# Refining a minibinder against a nematode ADF-H domain

The surface covered by the binder ran across several strands of the target, an adjoining helix and the surrounding loops. The target was an ADF-H domain-containing protein from Rhabditida, and the binder was a helical miniprotein of 86 residues. All structures here were modeled, so every effect on binding is a prediction, not a measurement.

Target sequence: MQQFRFSKSRNTNALILKIDRNDQKLLIDERLEDCTIEEICDELPSQQPRYILISYKLTHSDGRESFPLCLIFYTPSDCCPDVQMLYAGSRNNLVRECQLTRSIEIREVEELTQELLDSKMN

Starting binder: GSEDEEDAREEIEQAIKLFMAIFRLVGKFSKSKKEREQAYEIVIDIIELLLSVDEDKDAALSLLEKYADDEVSELVKEAIEYVRNN

The two are predicted to dock like this:
Amino acid sequence: MQQFRFSKSRNTNALILKIDRNDQKLLIDERLEDCTIEEICDELPSQQPRYILISYKLTHSDGRESFPLCLIFYTPSDCCPDVQMLYAGSRNNLVRECQLTRSIEIREVEELTQELLDSKMN
Amino acid sequence: GSEDEEDAREEIEQAIKLFMAIFRLVGKFSKSKKEREQAYEIVIDIIELLLSVDEDKDAALSLLEKYADDEVSELVKEAIEYVRNN
Repeated sequence: MQQFRFSKSRNTNALILKIDRNDQKLLIDERLEDCTIEEICDELPSQQPRYILISYKLTHSDGRESFPLCLIFYTPSDCCPDVQMLYAGSRNNLVRECQLTRSIEIREVEELTQELLDSKMN
Repeated sequence: GSEDEEDAREEIEQAIKLFMAIFRLVGKFSKSKKEREQAYEIVIDIIELLLSVDEDKDAALSLLEKYADDEVSELVKEAIEYVRNN
């Protein structure tokens, strides 16, 4: 049973998106609620790209907290060329349609860290 | 303070613009009844993600309706109705 969530998360929320190879449609791969960044990394396949829509806690220097939302393009170098082109094409469509202001590209799972997010979203 | 409320509203508006772009991509591939049901589920999940970070749920949903153009308005309306009733 799915309920509308009102409680504030102390951790991160994420939607991991994939593209179906056969029909090129965008699909939910995983929904991670009240998770850690390490848990998100554990769900990323080593040789397949993903898009990650993430909400994480940002603590500002004045002590104020916010929960910015951003889109991460995970494009591992080891994936098949056909798969790389599929995700690049869909990324180009997304960029054309939406004028992204908060996006990050990573090539290795290990790049997805609190430090990276803080540096890009500060 | 009112300055804190204004900053939080700006963050929500930026997130909503990103979500509308995603909704347009999802909607473009949703021609059959099955594809539409899949698109609807993605839209609901993204709306729930937005609501996990915004304390004023009704204001956030109203803003989503405001930013939904003709291309995505049906999917957004249906998803918001589901969220409000569940």

Each candidate introduced mutations into the best binder so far, the incumbent, and was compared with it.

## 1. A21K, L25F and K57N

In the starting binder, A21 grazed target L94, E97 and C98, L25 rested on target L94, and K57 lay against target F4 and F6. According to the prediction, these mutations improved the binder's hold, and the candidate became the incumbent.

F25 reached target L26, S90 and L94, K21 met target C98, and N57 only brushed target K8. The larger ring plausibly covered more nonpolar surface, although no mutation was tested alone.

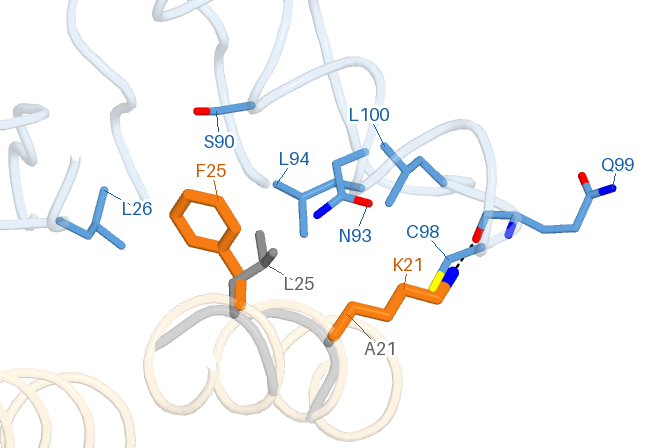
L25F and A21K near target L26, S90, L94 and C98, with old side chains gray, new ones orange and target residues blue. In every panel, a dashed line is a polar contact in that particular model; the text counts only contacts that most of the models share.

## 2. I22L

Binder I22 made only glancing contact with target L26 and L94. With I22L, the binder was expected to bind far less tightly.

The model gave no reliable placement. Leucine branches farther from the backbone than isoleucine and may have fitted poorly among these neighbors.

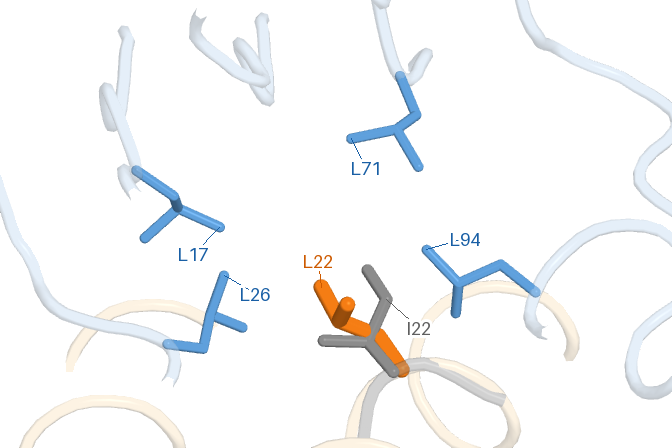
I22L near target L17, L26, L71 and L94.

## 3. Q38Y and I42L

Binder Q38 hydrogen-bonded to target K25, while I42 lay against target L27 and I28. The candidate was predicted to bind much less avidly than the incumbent.

Y38 met target L27 and hydrogen-bonded to the target's I28 backbone, while L42 retained only I28. Binder F25 and V26 lost target S90 and L26, respectively, suggesting that the changes displaced the neighboring helix.

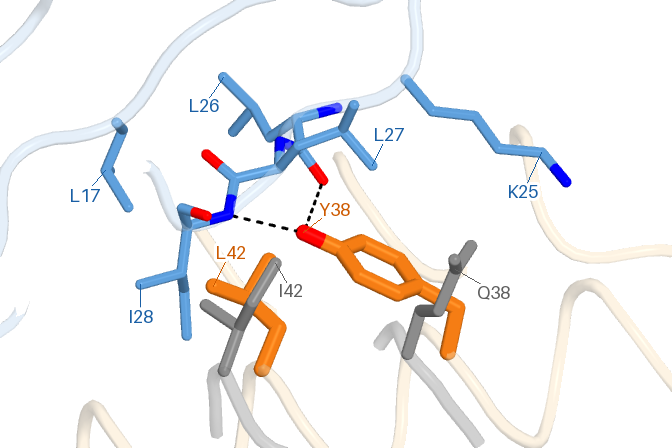
Q38Y and I42L near target K25, L26, L27 and I28.

## 4. D4Q, E35F and I44L

Binder D4 formed a salt bridge with target R64, E35 touched target K25 near the like-charged D23, and I44 had no lasting contact. In the prediction, the mutations left the binder about equally good at holding the target, and the incumbent stayed.

Q4 still touched target R64, F35 covered target D23 and K25, and L44 remained uninvolved. Relief of repulsion may have offset the lost salt bridge and a lost hydrogen bond from binder Q38.

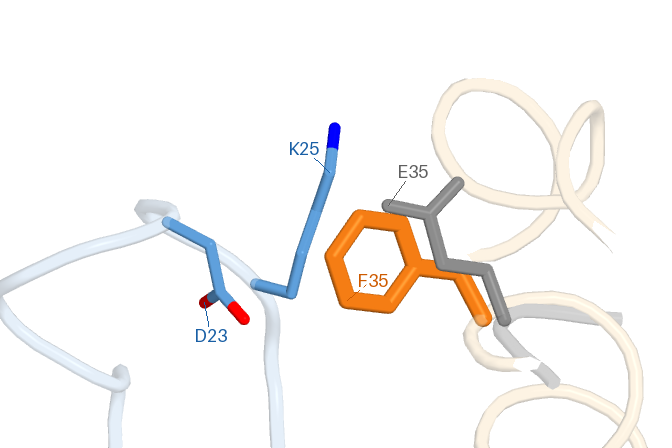
E35F beside target D23 and K25.

## 5. E48R

Binder E48, on the second helix, skimmed target F4, R5 and F6. With E48R, binding was expected to be far weaker.

No dependable complex emerged. The charge reversal probably set arginine against target R5, where glutamate had been complementary.

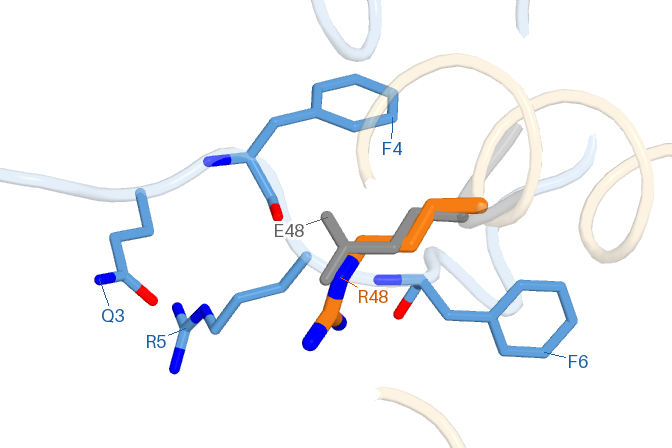
E48R near target Q3, F4, R5 and F6.

## 6. F29L and I42K

Binder F29 rested on target Q24, and I42 on target L27 and I28. This candidate was modeled as binding much less avidly than the incumbent.

Its position on the target was uncertain. Placing a charge against nonpolar side chains was a likely cost, but losing the ring may also have mattered.

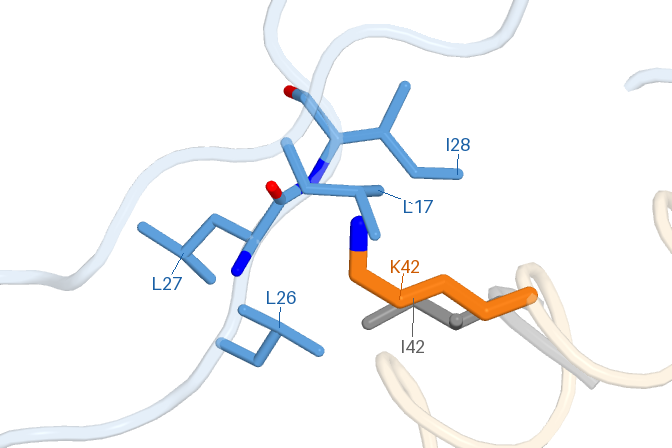
I42K, superimposed on the earlier design's pose, near target L17, L26, L27 and I28.

## 7. E11D and L18Y

Binder E11 brushed target P68 and R102, while L18 nestled against target L71 and L100. According to the prediction, the pair greatly weakened the binder's hold.

The model found no convincing arrangement. Tyrosine may have been too bulky and polar among the leucines, though the shorter D11 could have contributed.

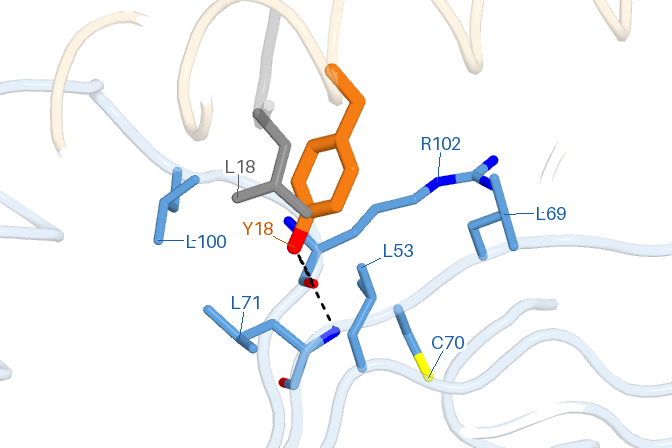
L18Y near target L53, L69, L71 and L100.

## 8. S52A and S62E

Binder S52 lightly touched target F6, S7, K8 and N13, while S62 had no steady partner. With these mutations, the binder was expected to bind less tightly.

A52 settled against target F6, and E62 remained uninvolved. Removing a hydroxyl near polar groups may have hurt, but the contacts offered no clear explanation.

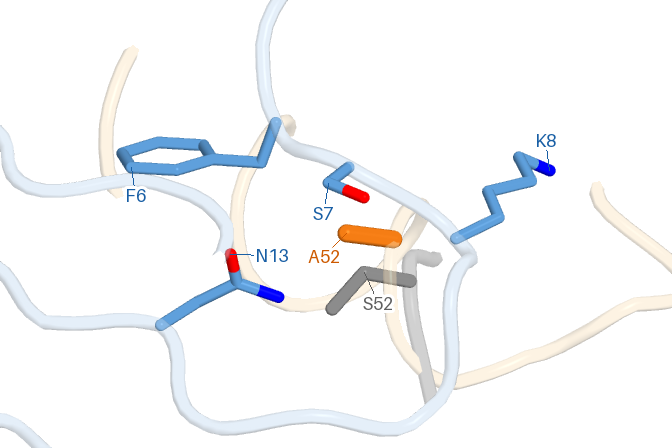
S52A near target F6, S7, K8 and N13.

## 9. E55A

E55, in a binder loop, just reached target K8. The candidate was predicted to bind about as avidly as the incumbent, which was retained.

A55 made no lasting contact, suggesting that this peripheral charge had contributed little.

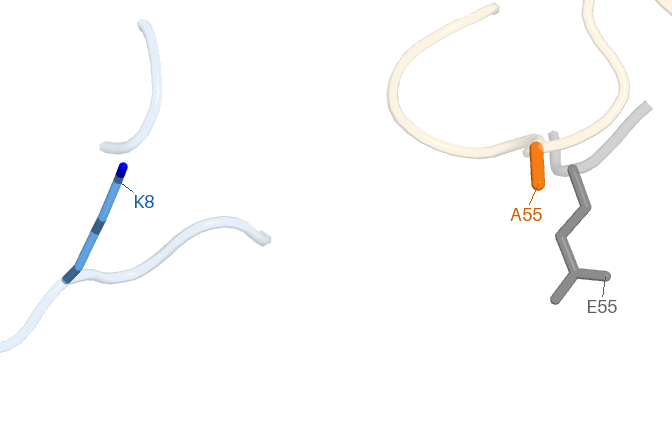
E55A near target K8.

## 10. F29I and E35A

Binder F29 lay on target Q24, and E35 touched target K25 near D23. In the prediction, these mutations made the binder far worse at holding the target.

The complex could not be modeled with confidence. Candidate 4 had tolerated losing E35, which cast suspicion on F29I, although alanine might also have left a gap that F35 had filled.

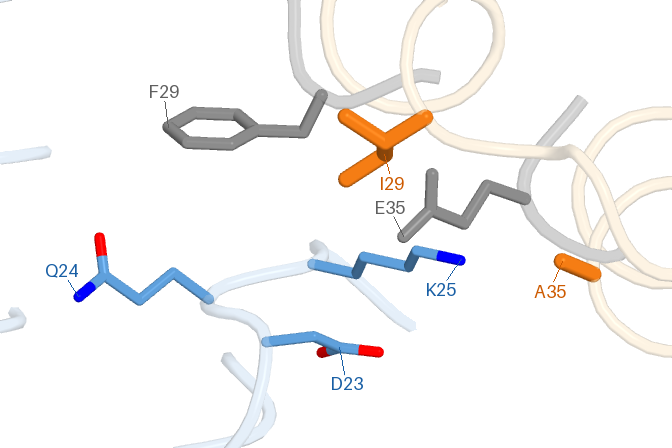
F29I and E35A near target D23, Q24 and K25.

## 11. K21A and I22L

Binder K21 rested on target C98, and I22 grazed target L26 and L94. With both mutations, the binder was expected to bind more tightly, and it became the incumbent.

A21 touched target C98 and L100, and L22 reached target L53. Binder L18 gained target C70 and F25 gained target I19, although I42 lost target L27. Only position 21 distinguished this candidate from candidate 2, so the effect of L22 depended on its neighbor. The small alanine perhaps let the helix settle closer.

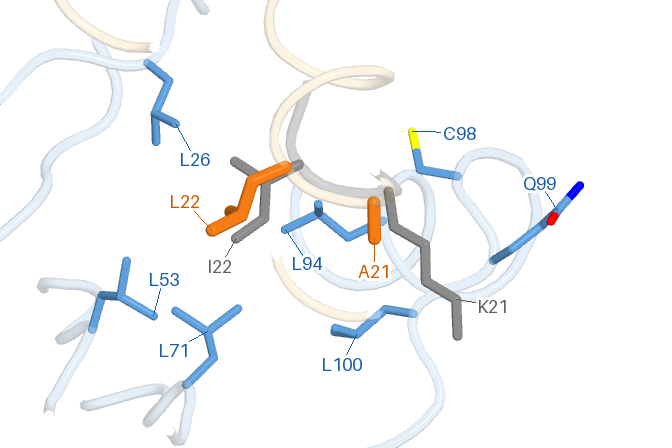
K21A and I22L near target L53, L94, C98 and L100.

## 12. F25E and S52T

Binder F25 spanned target I19, L26, S90, N93, L94 and C98, while S52 skimmed a stretch including target F6 and N13. The candidate was predicted to bind less avidly than the incumbent.

E25 kept only target L94 and approached the like-charged target E97. T52 hydrogen-bonded to target R10 and S55, and binder R24 paired with target E97. These gains apparently could not repay the lost aromatic packing.

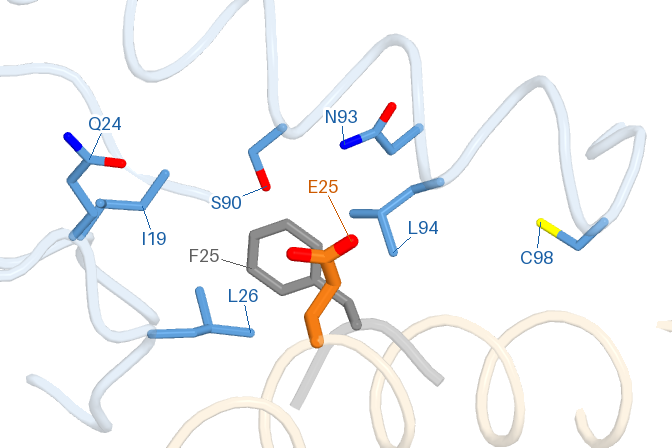
F25E near target I19, L26, S90, L94 and C98.

## 13. L18I, F29A and S30N

Binder L18 contacted target L53, L69, C70 and L71, F29 covered target Q24 and K25, and S30 had no regular partner. According to the prediction, the mutations loosened the binder's hold.

I18 touched only target L71 and L100, while A29 and N30 merely brushed target K25. Thinner packing at either 18 or 29 could have explained the decline.

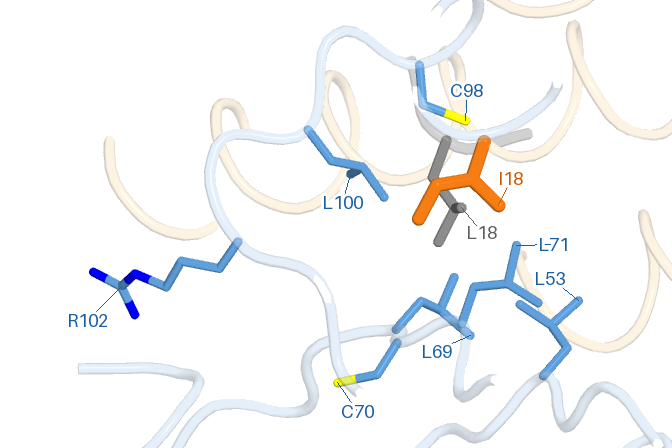
L18I near target L53, L69, C70, L71 and L100.

## 14. V26Q, S32G and I42V

Binder V26 touched target L26, I42 touched target I28, and the loop residue S32 had no steady contact. With these mutations, the binder was expected to bind less tightly.

Q26 stayed against target L26 and hydrogen-bonded to its backbone, V42 met target L26 and I28, and G32 stayed clear. Binder L18 and L22 lost target C70 and L53, respectively, hinting that the first helix sat less well.

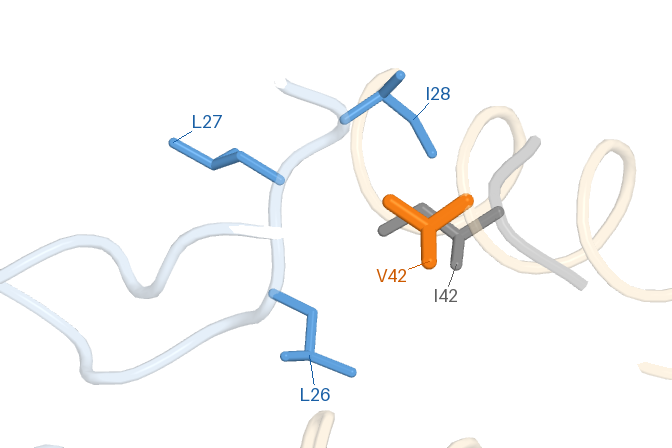
I42V near target L26, L27 and I28.

## 15. L22F and L49K

Binder L22 lay against target L53, and L49 against target F6, N13, L53 and L69. The candidate was modeled as binding far less avidly than the incumbent.

No trustworthy placement resulted. Crowding by the ring or burial of the lysine's charge could each have disrupted the packing around target L53.

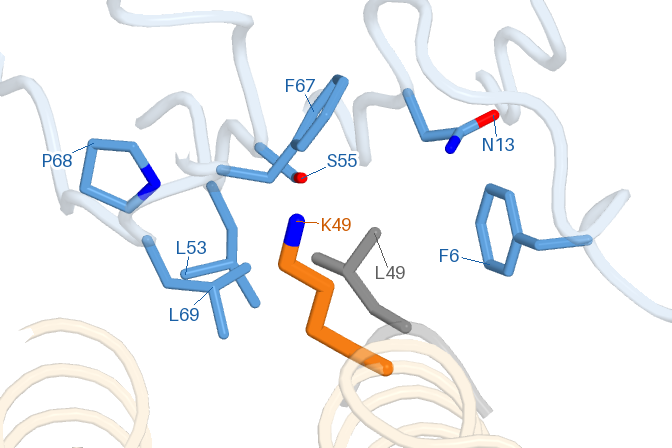
L49K, superimposed on the earlier design's pose, near target F6, N13, L53 and L69.

## 16. E3P, Q14E and V26Q

Binder E3 had no lasting contact, Q14 rested on target R102, and V26 on target L26. In the prediction, the mutations made the binder worse at holding the target.

P3 stayed clear, E14 still touched target R102, and Q26 again hydrogen-bonded to the target's L26 backbone. Binder L18 lost target L71. Both candidates carrying Q26 had declined, suggesting a preference for valine, though neither isolated the mutation.

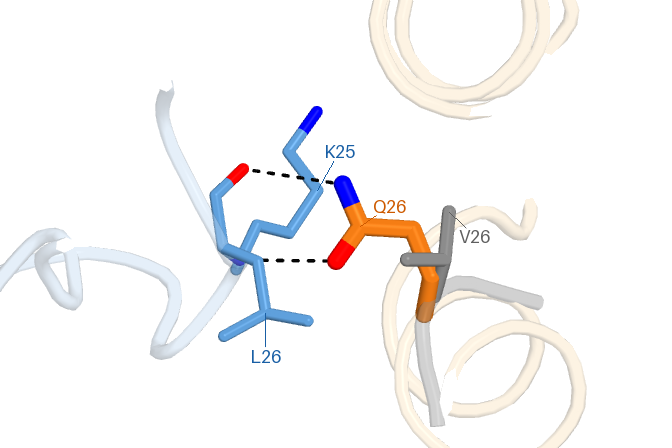
V26Q beside target K25 and L26.

## 17. I46M

Binder I46, on the second helix, rested against target L53. With I46M, the binder was expected to bind more tightly, and the mutation was kept.

M46 contacted target L17 instead, and binder E11 gained a hydrogen bond to target S66. The longer, flexible methionine probably reached nonpolar surface that isoleucine fitted less well.

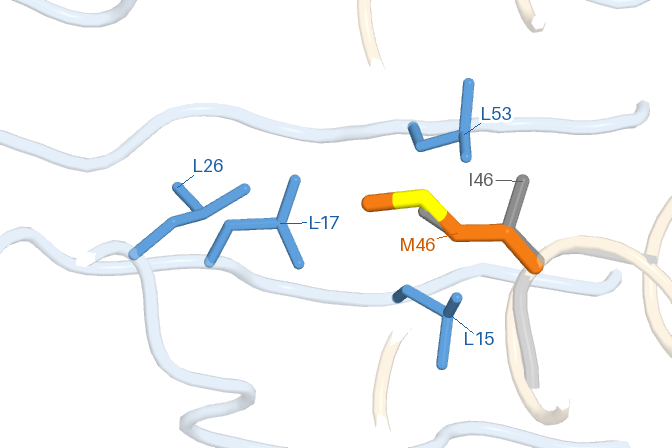
I46M near target L15, L17, L26 and L53.

## The final design

Candidate 17 was the best overall, differing from the start by I22L, L25F, I46M and K57N. Its modeled interface was confident, and it was predicted to bind far better than the starting binder.

Final binder: GSEDEEDAREEIEQAIKLFMALFRFVGKFSKSKKEREQAYEIVIDMIELLLSVDEDNDAALSLLEKYADDEVSELVKEAIEYVRNN

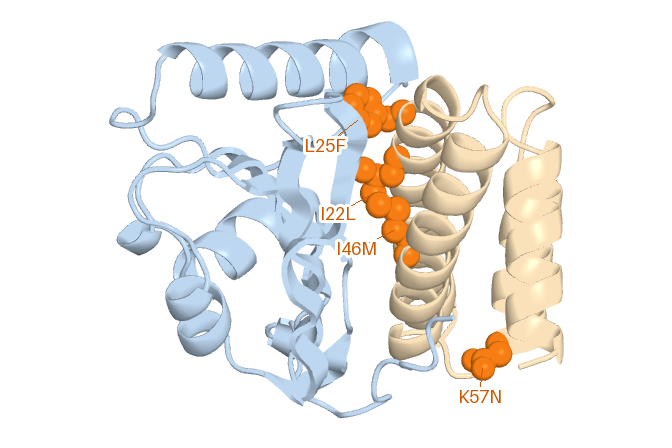
The final complex, with the target pale blue, the binder pale orange and side chains that differ from the start as orange spheres.

## What the target wants from a binder

The predictions favored a nonpolar center, with binder L18, F19, L22 and L49 gathered around target L53 and L69, and the flexible M46 reaching target L17. They favored an aromatic ring at binder position 25, spanning target I19, L26 and L94, and a small residue at 21 when leucine occupied 22. Binder V26, F29 and I42 appeared worth keeping, although each was changed only alongside other mutations.

At the rim, the final model paired binder D4 and D7 with target R64, K28 with target E97, D45 with target R31, and E48 with target R5. Binder E55 appeared dispensable. The predictions argued most directly against arginine at binder position 48 and against K21 combined with L22. Less certainly, they disfavored charges at 25, 42 and 49, and bulky rings at 18 and 22.